# Designing a minibinder against an AbiEi antitoxin N-terminal domain protein

The target is a bacterial protein annotated as a transcriptional regulator containing an AbiEi antitoxin N-terminal domain.

Target sequence: MNFTASSILPENLGLISYEEKNYSVNISAPERAFLECLHLAPEKLDLVECYQVMEALTTLRPKLLQSLLEQCGSIKVTRLFLYMADKAGHDWYKHLDQSKFDIGKGSRTITQGGVYVPEFQIIVPVELVTL

Its binding site spans strands around I16, Y18 and V25 to S28, a helical stretch from P30 to C37, and another from E49 to A56.

The 63-residue starting binder: MLTLEEYSSPDAPEPARAAYELFRKNYPPPDVDPDSPIGRKIERLFFRAAFNAYEESIRKQAQ

Co-folded model of the target and the binder:
């Protein structure tokens, strides 16, 4: 599966489509869009806001998430997703086979001056950890 | 990239309006009240990400 230069996810996975006679339209489904939001964090989107949104995402589809995460080209996004999903405790999280995801090695500093989360080996804002 | 207001404009190109309507039909996910504070946050946060695939598609077709 080849990634585009501007994407951490396969071009054809997790899209919602609408077809007309002379054009078609695609937008990202919520599963894909949330991962794309994490890709923009923390520089362009706030991690606490991303987590608050994660808490509300009770109906994500685990088979689609599995496929997206297995093919995700960003260790940061994969670790952040798993951390937030585990923290939120959604039912769909329990169906993910994490042994299939590439979580890389070593720690990752997401936020300068943050708090280390050992289970996911990430450094994130204290405000996120204390939620 | 167009703003959410620009996508919803009567003056927007037909594919852009269709993308907006598709977004409105599918966001927020079920179980979330679209008029609640979290529903509005989901709309604002996801708008940029959800339309990335649309914007890329249009850019490629223009080539």
């Amino acid at each position: 599966m080849n990634f585009t230069a501007s994407s951490i996810l396969p071009e054809n996975l997790g899209l919602i489509s609408y077809e007309e006679k002379n054009y078609s339209v695609n937008i990202s489904a919520p599963e894909r869009a949330f991962l794309e939001c994490l890709h923009l964090a923390p520089e362009k989107l706030d991690l606490v806001e991303c987590y608050q949104v994660m808490e509300a995402l009770t109906t994500l589809r685990p088979k689609l998430l599995q496929s997206l995460l297995e093919q995700c080209g960003s260790i940061k996004v994969t670790r952040l997703f798993l951390y937030m999903a585990d923290k939120a405790g959604h039912d769909w999280y329990k169906h993910l086979d994490q042994s299939k995801f590439d979580i890389g090695k070593g720690s990752r500093t997401i936020t300068q001056g943050g708090v280390y989360v050992p289970e996911f080996q990430i450094i994130v804002p204290v405000e996120l950890v204390t939620l | 990239m167009l703003t959410l207001e620009e996508y919803s404009s009567p003056d927007a190109p037909e594919p852009a309006r269709a993308a907006y309507e598709l977004f409105r039909k599918n966001y927020p996910p079920p179980d979330v009240d679209p008029d609640s504070p979290i529903g509005r946050k989901i709309e604002r946060l996801f708008f940029r990400a959800a339309f990335n695939a649309y914007e890329e598609s249009i850019r490629k077709q223009a080539q």

All structures and effects on binding described here come from computer prediction, not from experiment. Each variant is built on and compared with the current lead, initially the starting binder. Residues belong to the binder unless identified as the target's.

## L22E/K41S

What does L22E in helix 2 do alongside K41S in helix 3?

The predicted effect is strongly negative. L22 lies against target I16, S17, Y18 and I27, whereas glutamate keeps only Y18 and I27 and brings charge to a largely nonpolar patch. S41 trades lysine's hydrogen bond with target Q52 for one with target E49. Either mutation could be responsible.

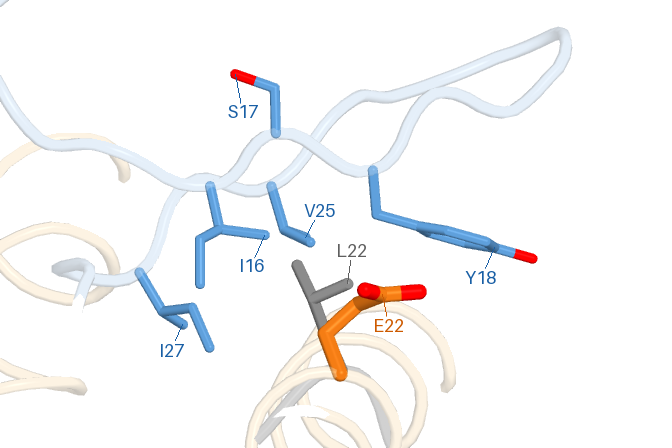
L22E beside target I16, S17, Y18, V25 and I27, with the old side chain gray, the new one orange and target residues blue. Each close-up shows one of several predicted models, with close polar atoms joined by dashes; the text counts only contacts that most of the models share.

## I38V/F46Y

How does helix 3 respond to I38V/F46Y?

The pair is predicted to weaken binding. The shorter V38 keeps target A56 but loses V53. F46 sits among target P30, A33, F34, C37, V53 and L57; tyrosine hydrogen-bonds to the P30 backbone but loses L57. A hydroxyl may suit this hydrophobic pocket poorly.

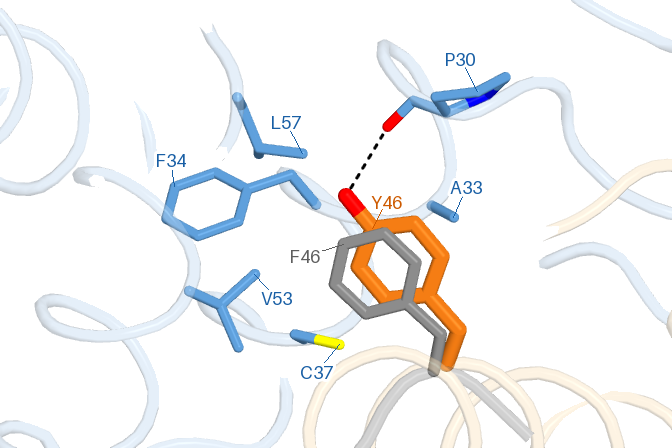
F46Y among target P30, A33, F34, C37, V53 and L57.

## E14D/A19D/I38H

What follows from E14D and A19D in helix 2, together with I38H?

They are predicted to destabilize the complex. Shortening E14 removes its hydrogen bond and packing with target Y23. D19, replacing a barely engaged alanine, bonds to that tyrosine instead, while H38 loses target V53. The binder also shifts position, which obscures individual effects.

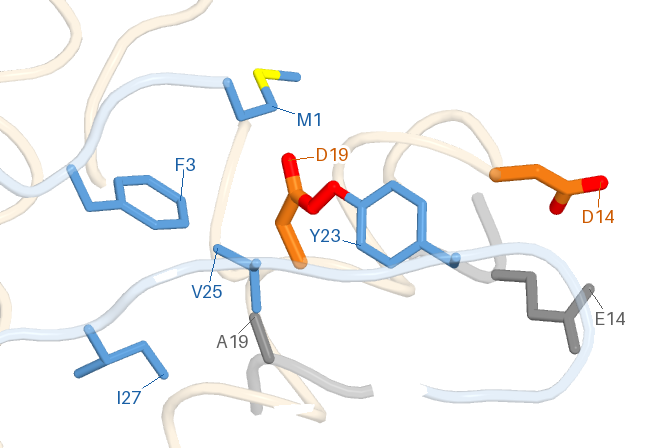
A19D and E14D with target M1, F3, Y23, V25 and I27.

## P29L/L45N/A50K

Where does the loop mutation P29L lead when joined by L45N and A50K in helix 3?

The combination is predicted to be severely damaging. L29 loses proline's contact with target L57, and N45 swaps nonpolar packing on target C50 for a hydrogen bond to E49. A50 shares a backbone hydrogen bond with target S28; lysine loses it, and the binder shifts. That close approach may leave little room for a long side chain.

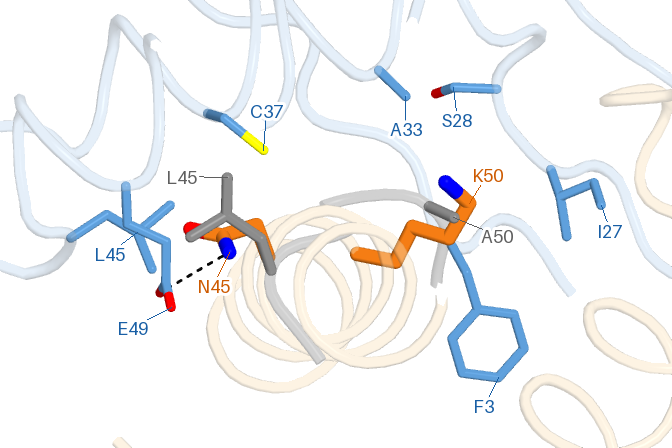
A50K and L45N with target F3, I27, S28, A33, C37, L45 and E49.

## L45A/K60P

What is the effect of L45A with K60P near the binder's C-terminus?

The predicted effect is negative. A45 only grazes the target where leucine reached its C50. P60 removes the salt bridge to target E11, and proline, lacking a backbone NH, may also disturb the end of helix 3.

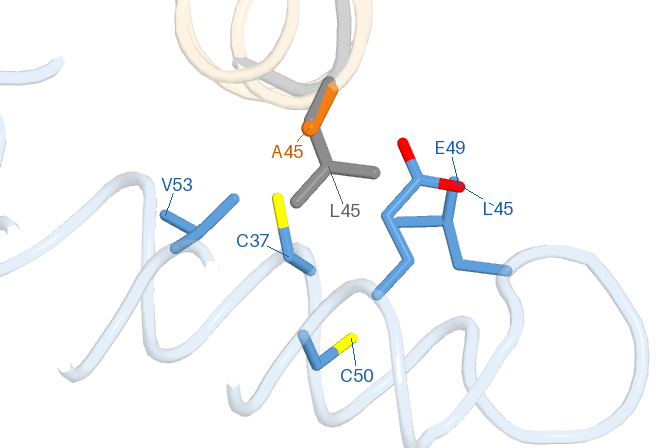
L45A near target C37, L45, E49, C50 and V53.

## A18V/V32F/A49R

How does the binder fare with larger side chains from A18V, V32F and A49R?

Binding is predicted to weaken. In helix 2, V18 exchanges target Y23 for V25, and F32 in the loop finds no lasting partner. In helix 3, R49 extends beyond alanine's neighbors, target A33 and E36, to C37 and L40. Contacts elsewhere both form and break, leaving no clear cause.

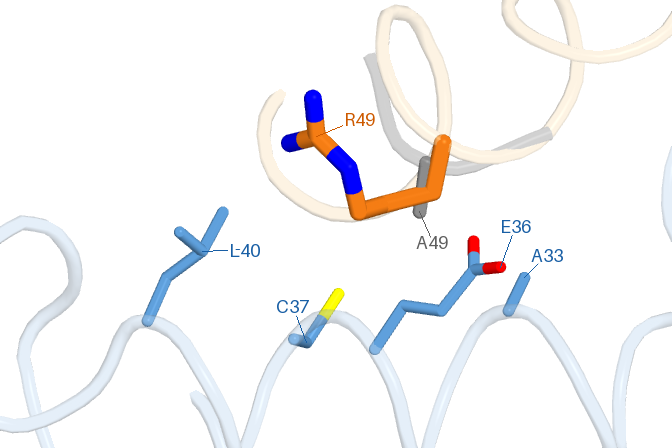
A49R with target A33, E36, C37 and L40.

## N26H/A50E

What happens with N26H in helix 2 and A50E in helix 3?

This variant is predicted to destabilize the complex. H26 rests on target I16 just as asparagine did. E50 hydrogen-bonds to target S28, but alanine's backbone-to-backbone bond disappears and the new carboxylate lies near target E36. Repulsion and crowding may outweigh the new bonds.

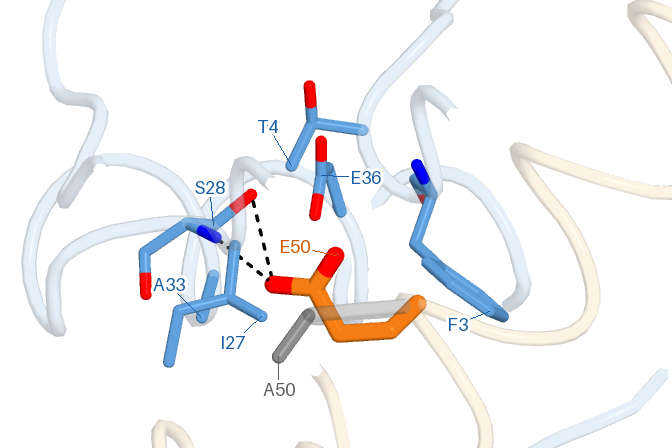
A50E with target F3, T4, I27, S28, A33 and E36.

## K25E/L45V/N52R

What comes of K25E in helix 2 with L45V and N52R in helix 3?

The trio is predicted to strengthen binding and becomes the current lead. Position 25 has no steady target contact before or after. V45 rests on target V53 instead of C50, preserving nonpolar packing that asparagine and alanine did not supply. R52 merely brushes target L40, as asparagine brushed E36. These modest changes do not reveal the source of the gain.

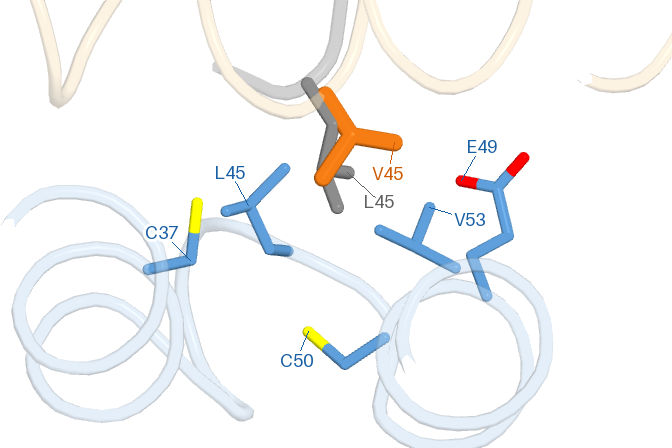
L45V near target C37, L45, E49, C50 and V53.

## A50L/A53I

What does adding hydrophobic bulk to helix 3 through A50L/A53I do?

It is predicted to weaken binding sharply. L50 touches target S28 and A33 but forfeits the backbone bond to S28, and I53 contacts target T4 and A5 instead of I27. Lysine, glutamate and leucine at position 50 all lose that bond, suggesting a limit on size whatever the charge.

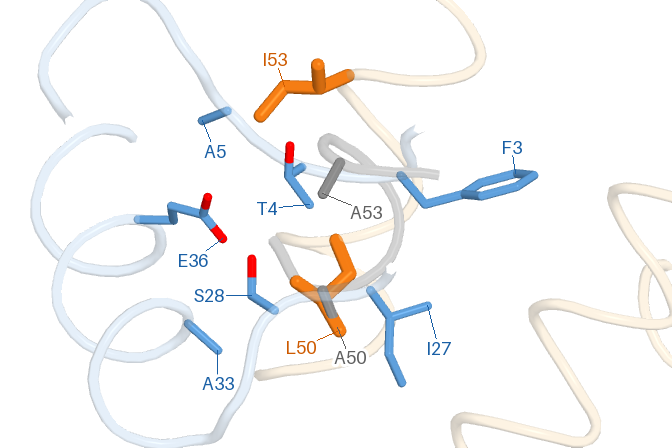
A50L and A53I with target F3, T4, A5, I27, S28, A33 and E36.

## L2M/E21R

How do L2M at the N-terminus and E21R in helix 2 affect the complex?

They are predicted to stabilize it, and both enter the current lead. Neither position had a steady target contact, and now R21 only skims target Y23. Elsewhere, the A49 backbone gains a hydrogen bond to target S28, and A53 meets target N26. Any benefit is probably indirect.

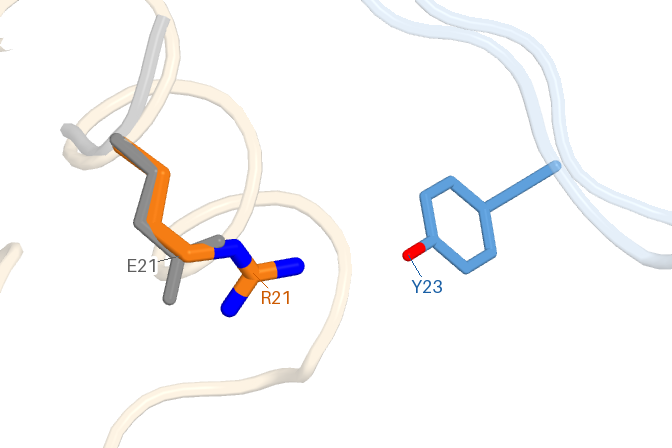
E21R beside target Y23.

## L22W/D31Q

What results from L22W together with the loop mutation D31Q?

The pair is predicted to be tolerated, with no clear gain, so the current lead stays. Tryptophan retains target I16 and I27 while losing S17 and Y18. Q31 keeps aspartate's hydrogen bond to target T58 and adds one to the target A56 backbone. Position 22 appears able to hold a larger hydrophobic group.

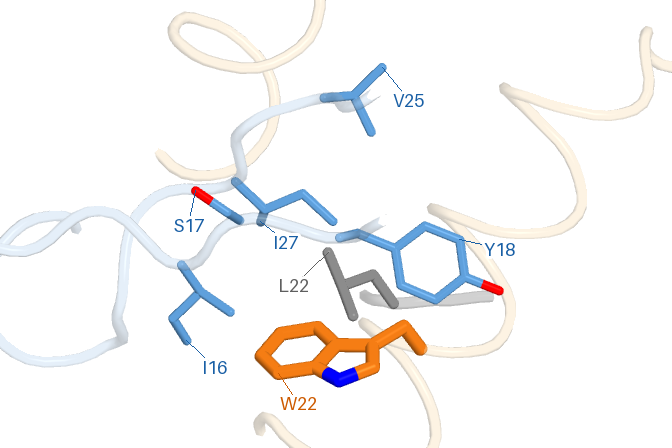
L22W with target I16, S17, Y18, V25 and I27.

## L22A/Y27L

What if helix 2 carries L22A/Y27L?

The predicted effect is heavily negative. A22 retains only target Y18. Y27 hydrogen-bonds to the backbone of target S28 and A29 and lies against P30, whereas leucine holds no steady contact. Both losses plausibly contribute.

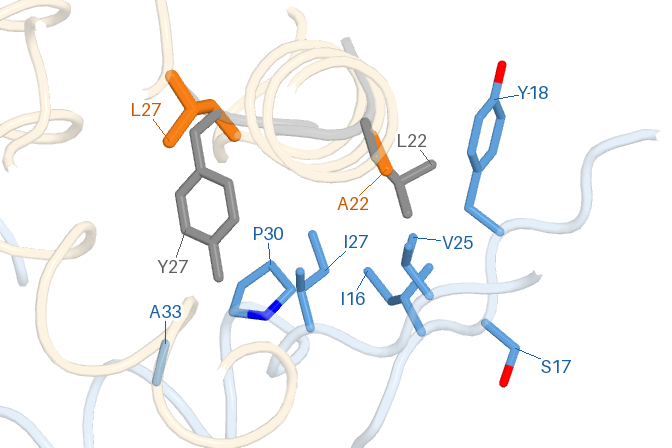
L22A and Y27L with target I16, S17, Y18, V25, I27, P30 and A33.

## R44Q/A53G

How does R44Q/A53G in helix 3 compare with the current lead?

It is predicted to be damaging. Q44 loses arginine's salt bridge to target E49, although K41 forms one instead. G53 lacks the methyl group that rested on target N26 and I27, and glycine tends to loosen helices. Given the isoleucine variant too, alanine may be the best-fitting size here.

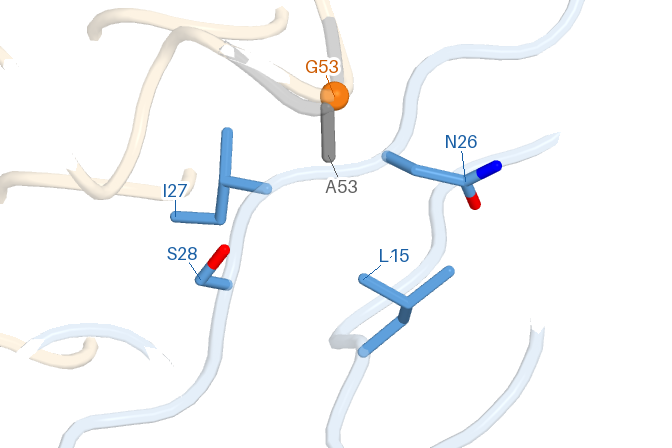
A53G with target L15, N26, I27 and S28.

## P28I/F46M

What does P28I in the loop do in combination with F46M?

This is predicted to be advantageous, and the variant becomes the current lead. Position 28 has no steady target contact either way. M46 keeps phenylalanine's neighbors, target P30, F34, C37, V53 and L57, and adds A33. A flexible nonpolar chain may fit the pocket better, though an indirect contribution from I28 remains possible. The gain comes despite losing the salt bridge between K60 and target E11.

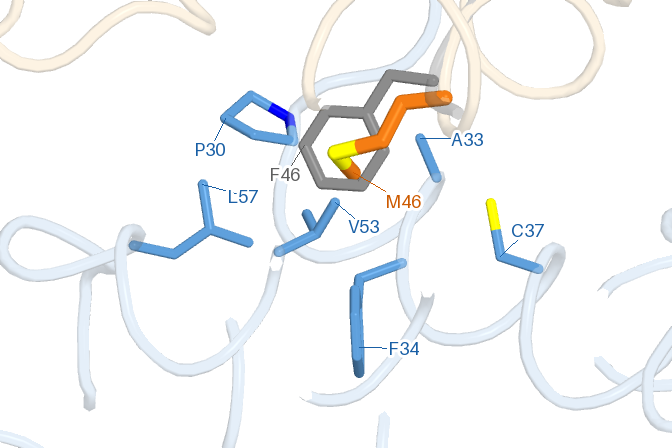
F46M among target P30, A33, F34, C37, V53 and L57.

## M2L/Y27M/R52D

What is the outcome of M2L/Y27M/R52D?

The complex is predicted to be greatly destabilized. Position 2 stays out of contact. M27 still touches target P30 and A33 but cannot reproduce tyrosine's hydrogen bonds. In the current lead, R52 rests on target S6 and forms a salt bridge with E36, despite lying near target R32; aspartate gives up both contacts.

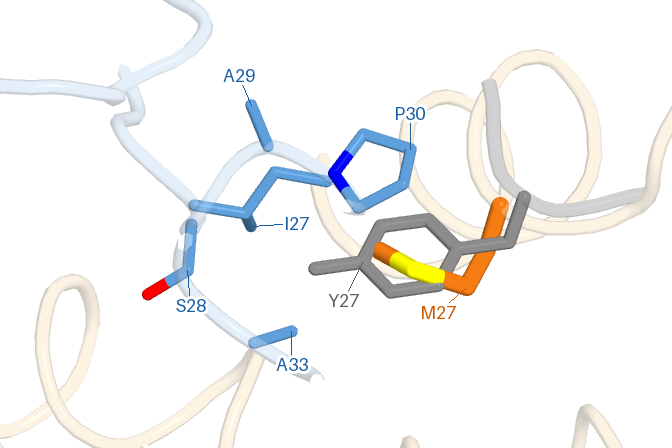
Y27M with target I27, S28, A29, P30 and A33.

## Y27M/R52N

And what happens when Y27M is paired with R52N?

Binding is predicted to weaken, though less than in the previous variant. M27 again lacks tyrosine's bonds. N52 loses the salt bridge but hydrogen-bonds to the backbone of target T4 and A5. A neutral residue may cost less than an acid near target E36, although the two variants also differ at position 2.

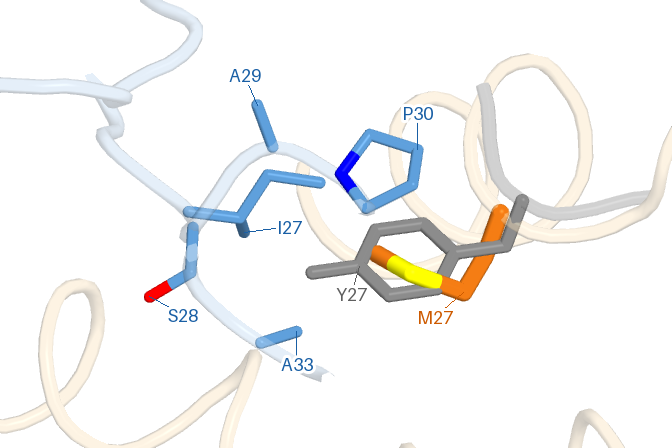
Y27M beside target I27, S28, A29, P30 and A33.

## E14K/A18K/L22M

How does helix 2 take E14K/A18K/L22M?

The predicted effect is essentially neutral, and the current lead is kept. K14 still leans on target Y23 without glutamate's hydrogen bond, and K18 exchanges that tyrosine for target V25. M22 covers leucine's partners, target I16, Y18 and I27, plus S17 and V25. Like tryptophan, it preserves hydrophobic coverage of the strands.

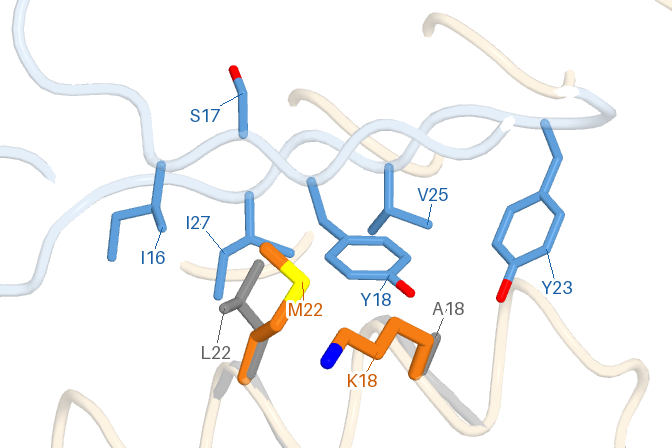
L22M and A18K with target I16, S17, Y18, Y23, V25 and I27.

## A19Q/L22N/P29S

What follows from the polar mutations A19Q/L22N/P29S?

They are predicted to be highly damaging. Positions 19 and 29 barely reach the target before or after, but N22 loses target I16 and I27. Glutamate, alanine and asparagine at position 22 all lose target I16 and all accompany large predicted losses, pointing to a need for hydrophobic bulk.

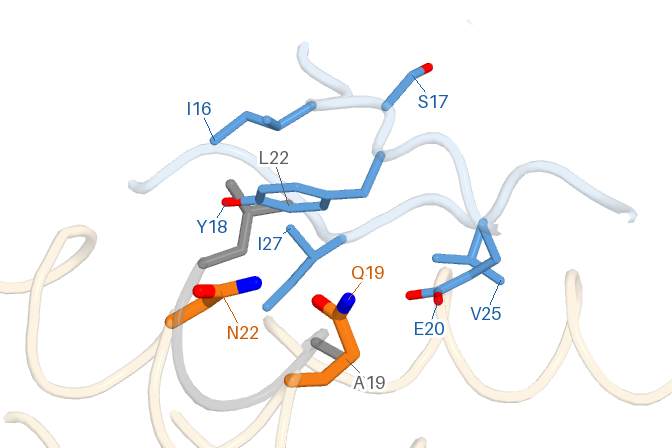
L22N and A19Q with target I16, S17, Y18, E20, V25 and I27.

## I42K/R44D

What do the charge changes I42K/R44D do in helix 3?

They are predicted to weaken binding substantially. K42 leaves isoleucine's partner, target V53, for L57, which M46 no longer touches. D44 loses the salt bridge to target E49, though K41 again steps in. Charge beside the hydrophobic pocket and an acid near target E49 could both be costly.

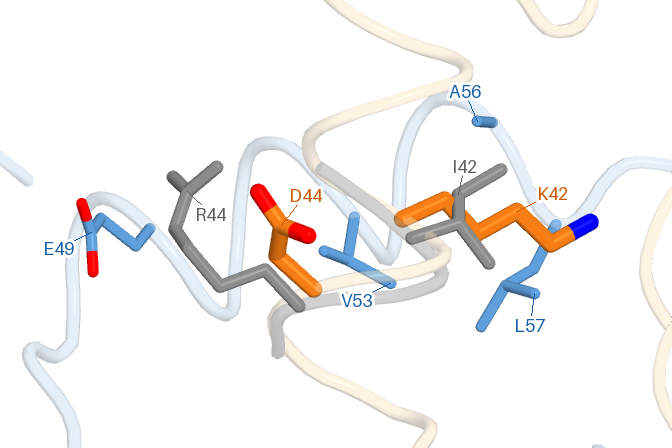
I42K and R44D with target E49, V53, A56 and L57.

## What this target wants from a binder

The best design overall carries L2M/E21R/K25E/P28I/L45V/F46M/N52R. It is predicted to bind far better than the starting binder, with a confidently modelled interface.

Final sequence: MMTLEEYSSPDAPEPARAAYRLFRENYIPPDVDPDSPIGRKIERVMFRAAFRAYEESIRKQAQ

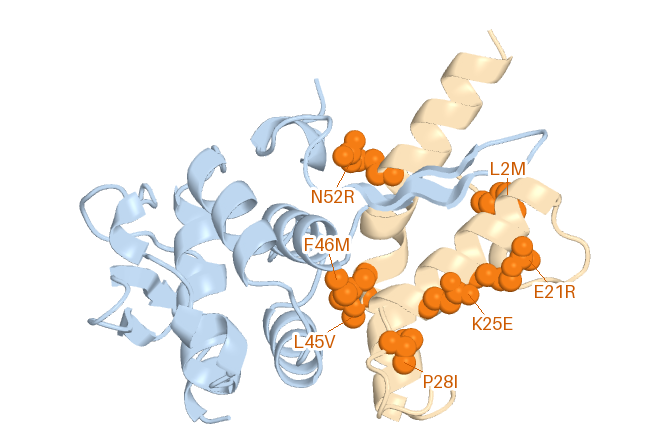
The whole final complex, with the target pale blue, the binder pale orange and side chains that differ from the start as orange spheres.

Because mutations were made in groups, individual preferences remain inferences. The predictions favor a hydrophobic core on helix 3: methionine at 46 in the pocket between target P30 and L57, with isoleucine at 42 and valine at 45 against target V53. On helix 2, they favor a sizeable hydrophobic residue at 22 over target I16 and I27, and tyrosine at 27 to hydrogen-bond with the backbone of target S28 and A29.

Alanine is favored at 50 and 53, where the binder runs close to the target strand, and arginine at 44 and 52, facing target E49 and E36. The predictions disfavor small or polar residues at 22, bulk at 50, loss of the tyrosine at 27, charge at 42, and acids at 44 or 52.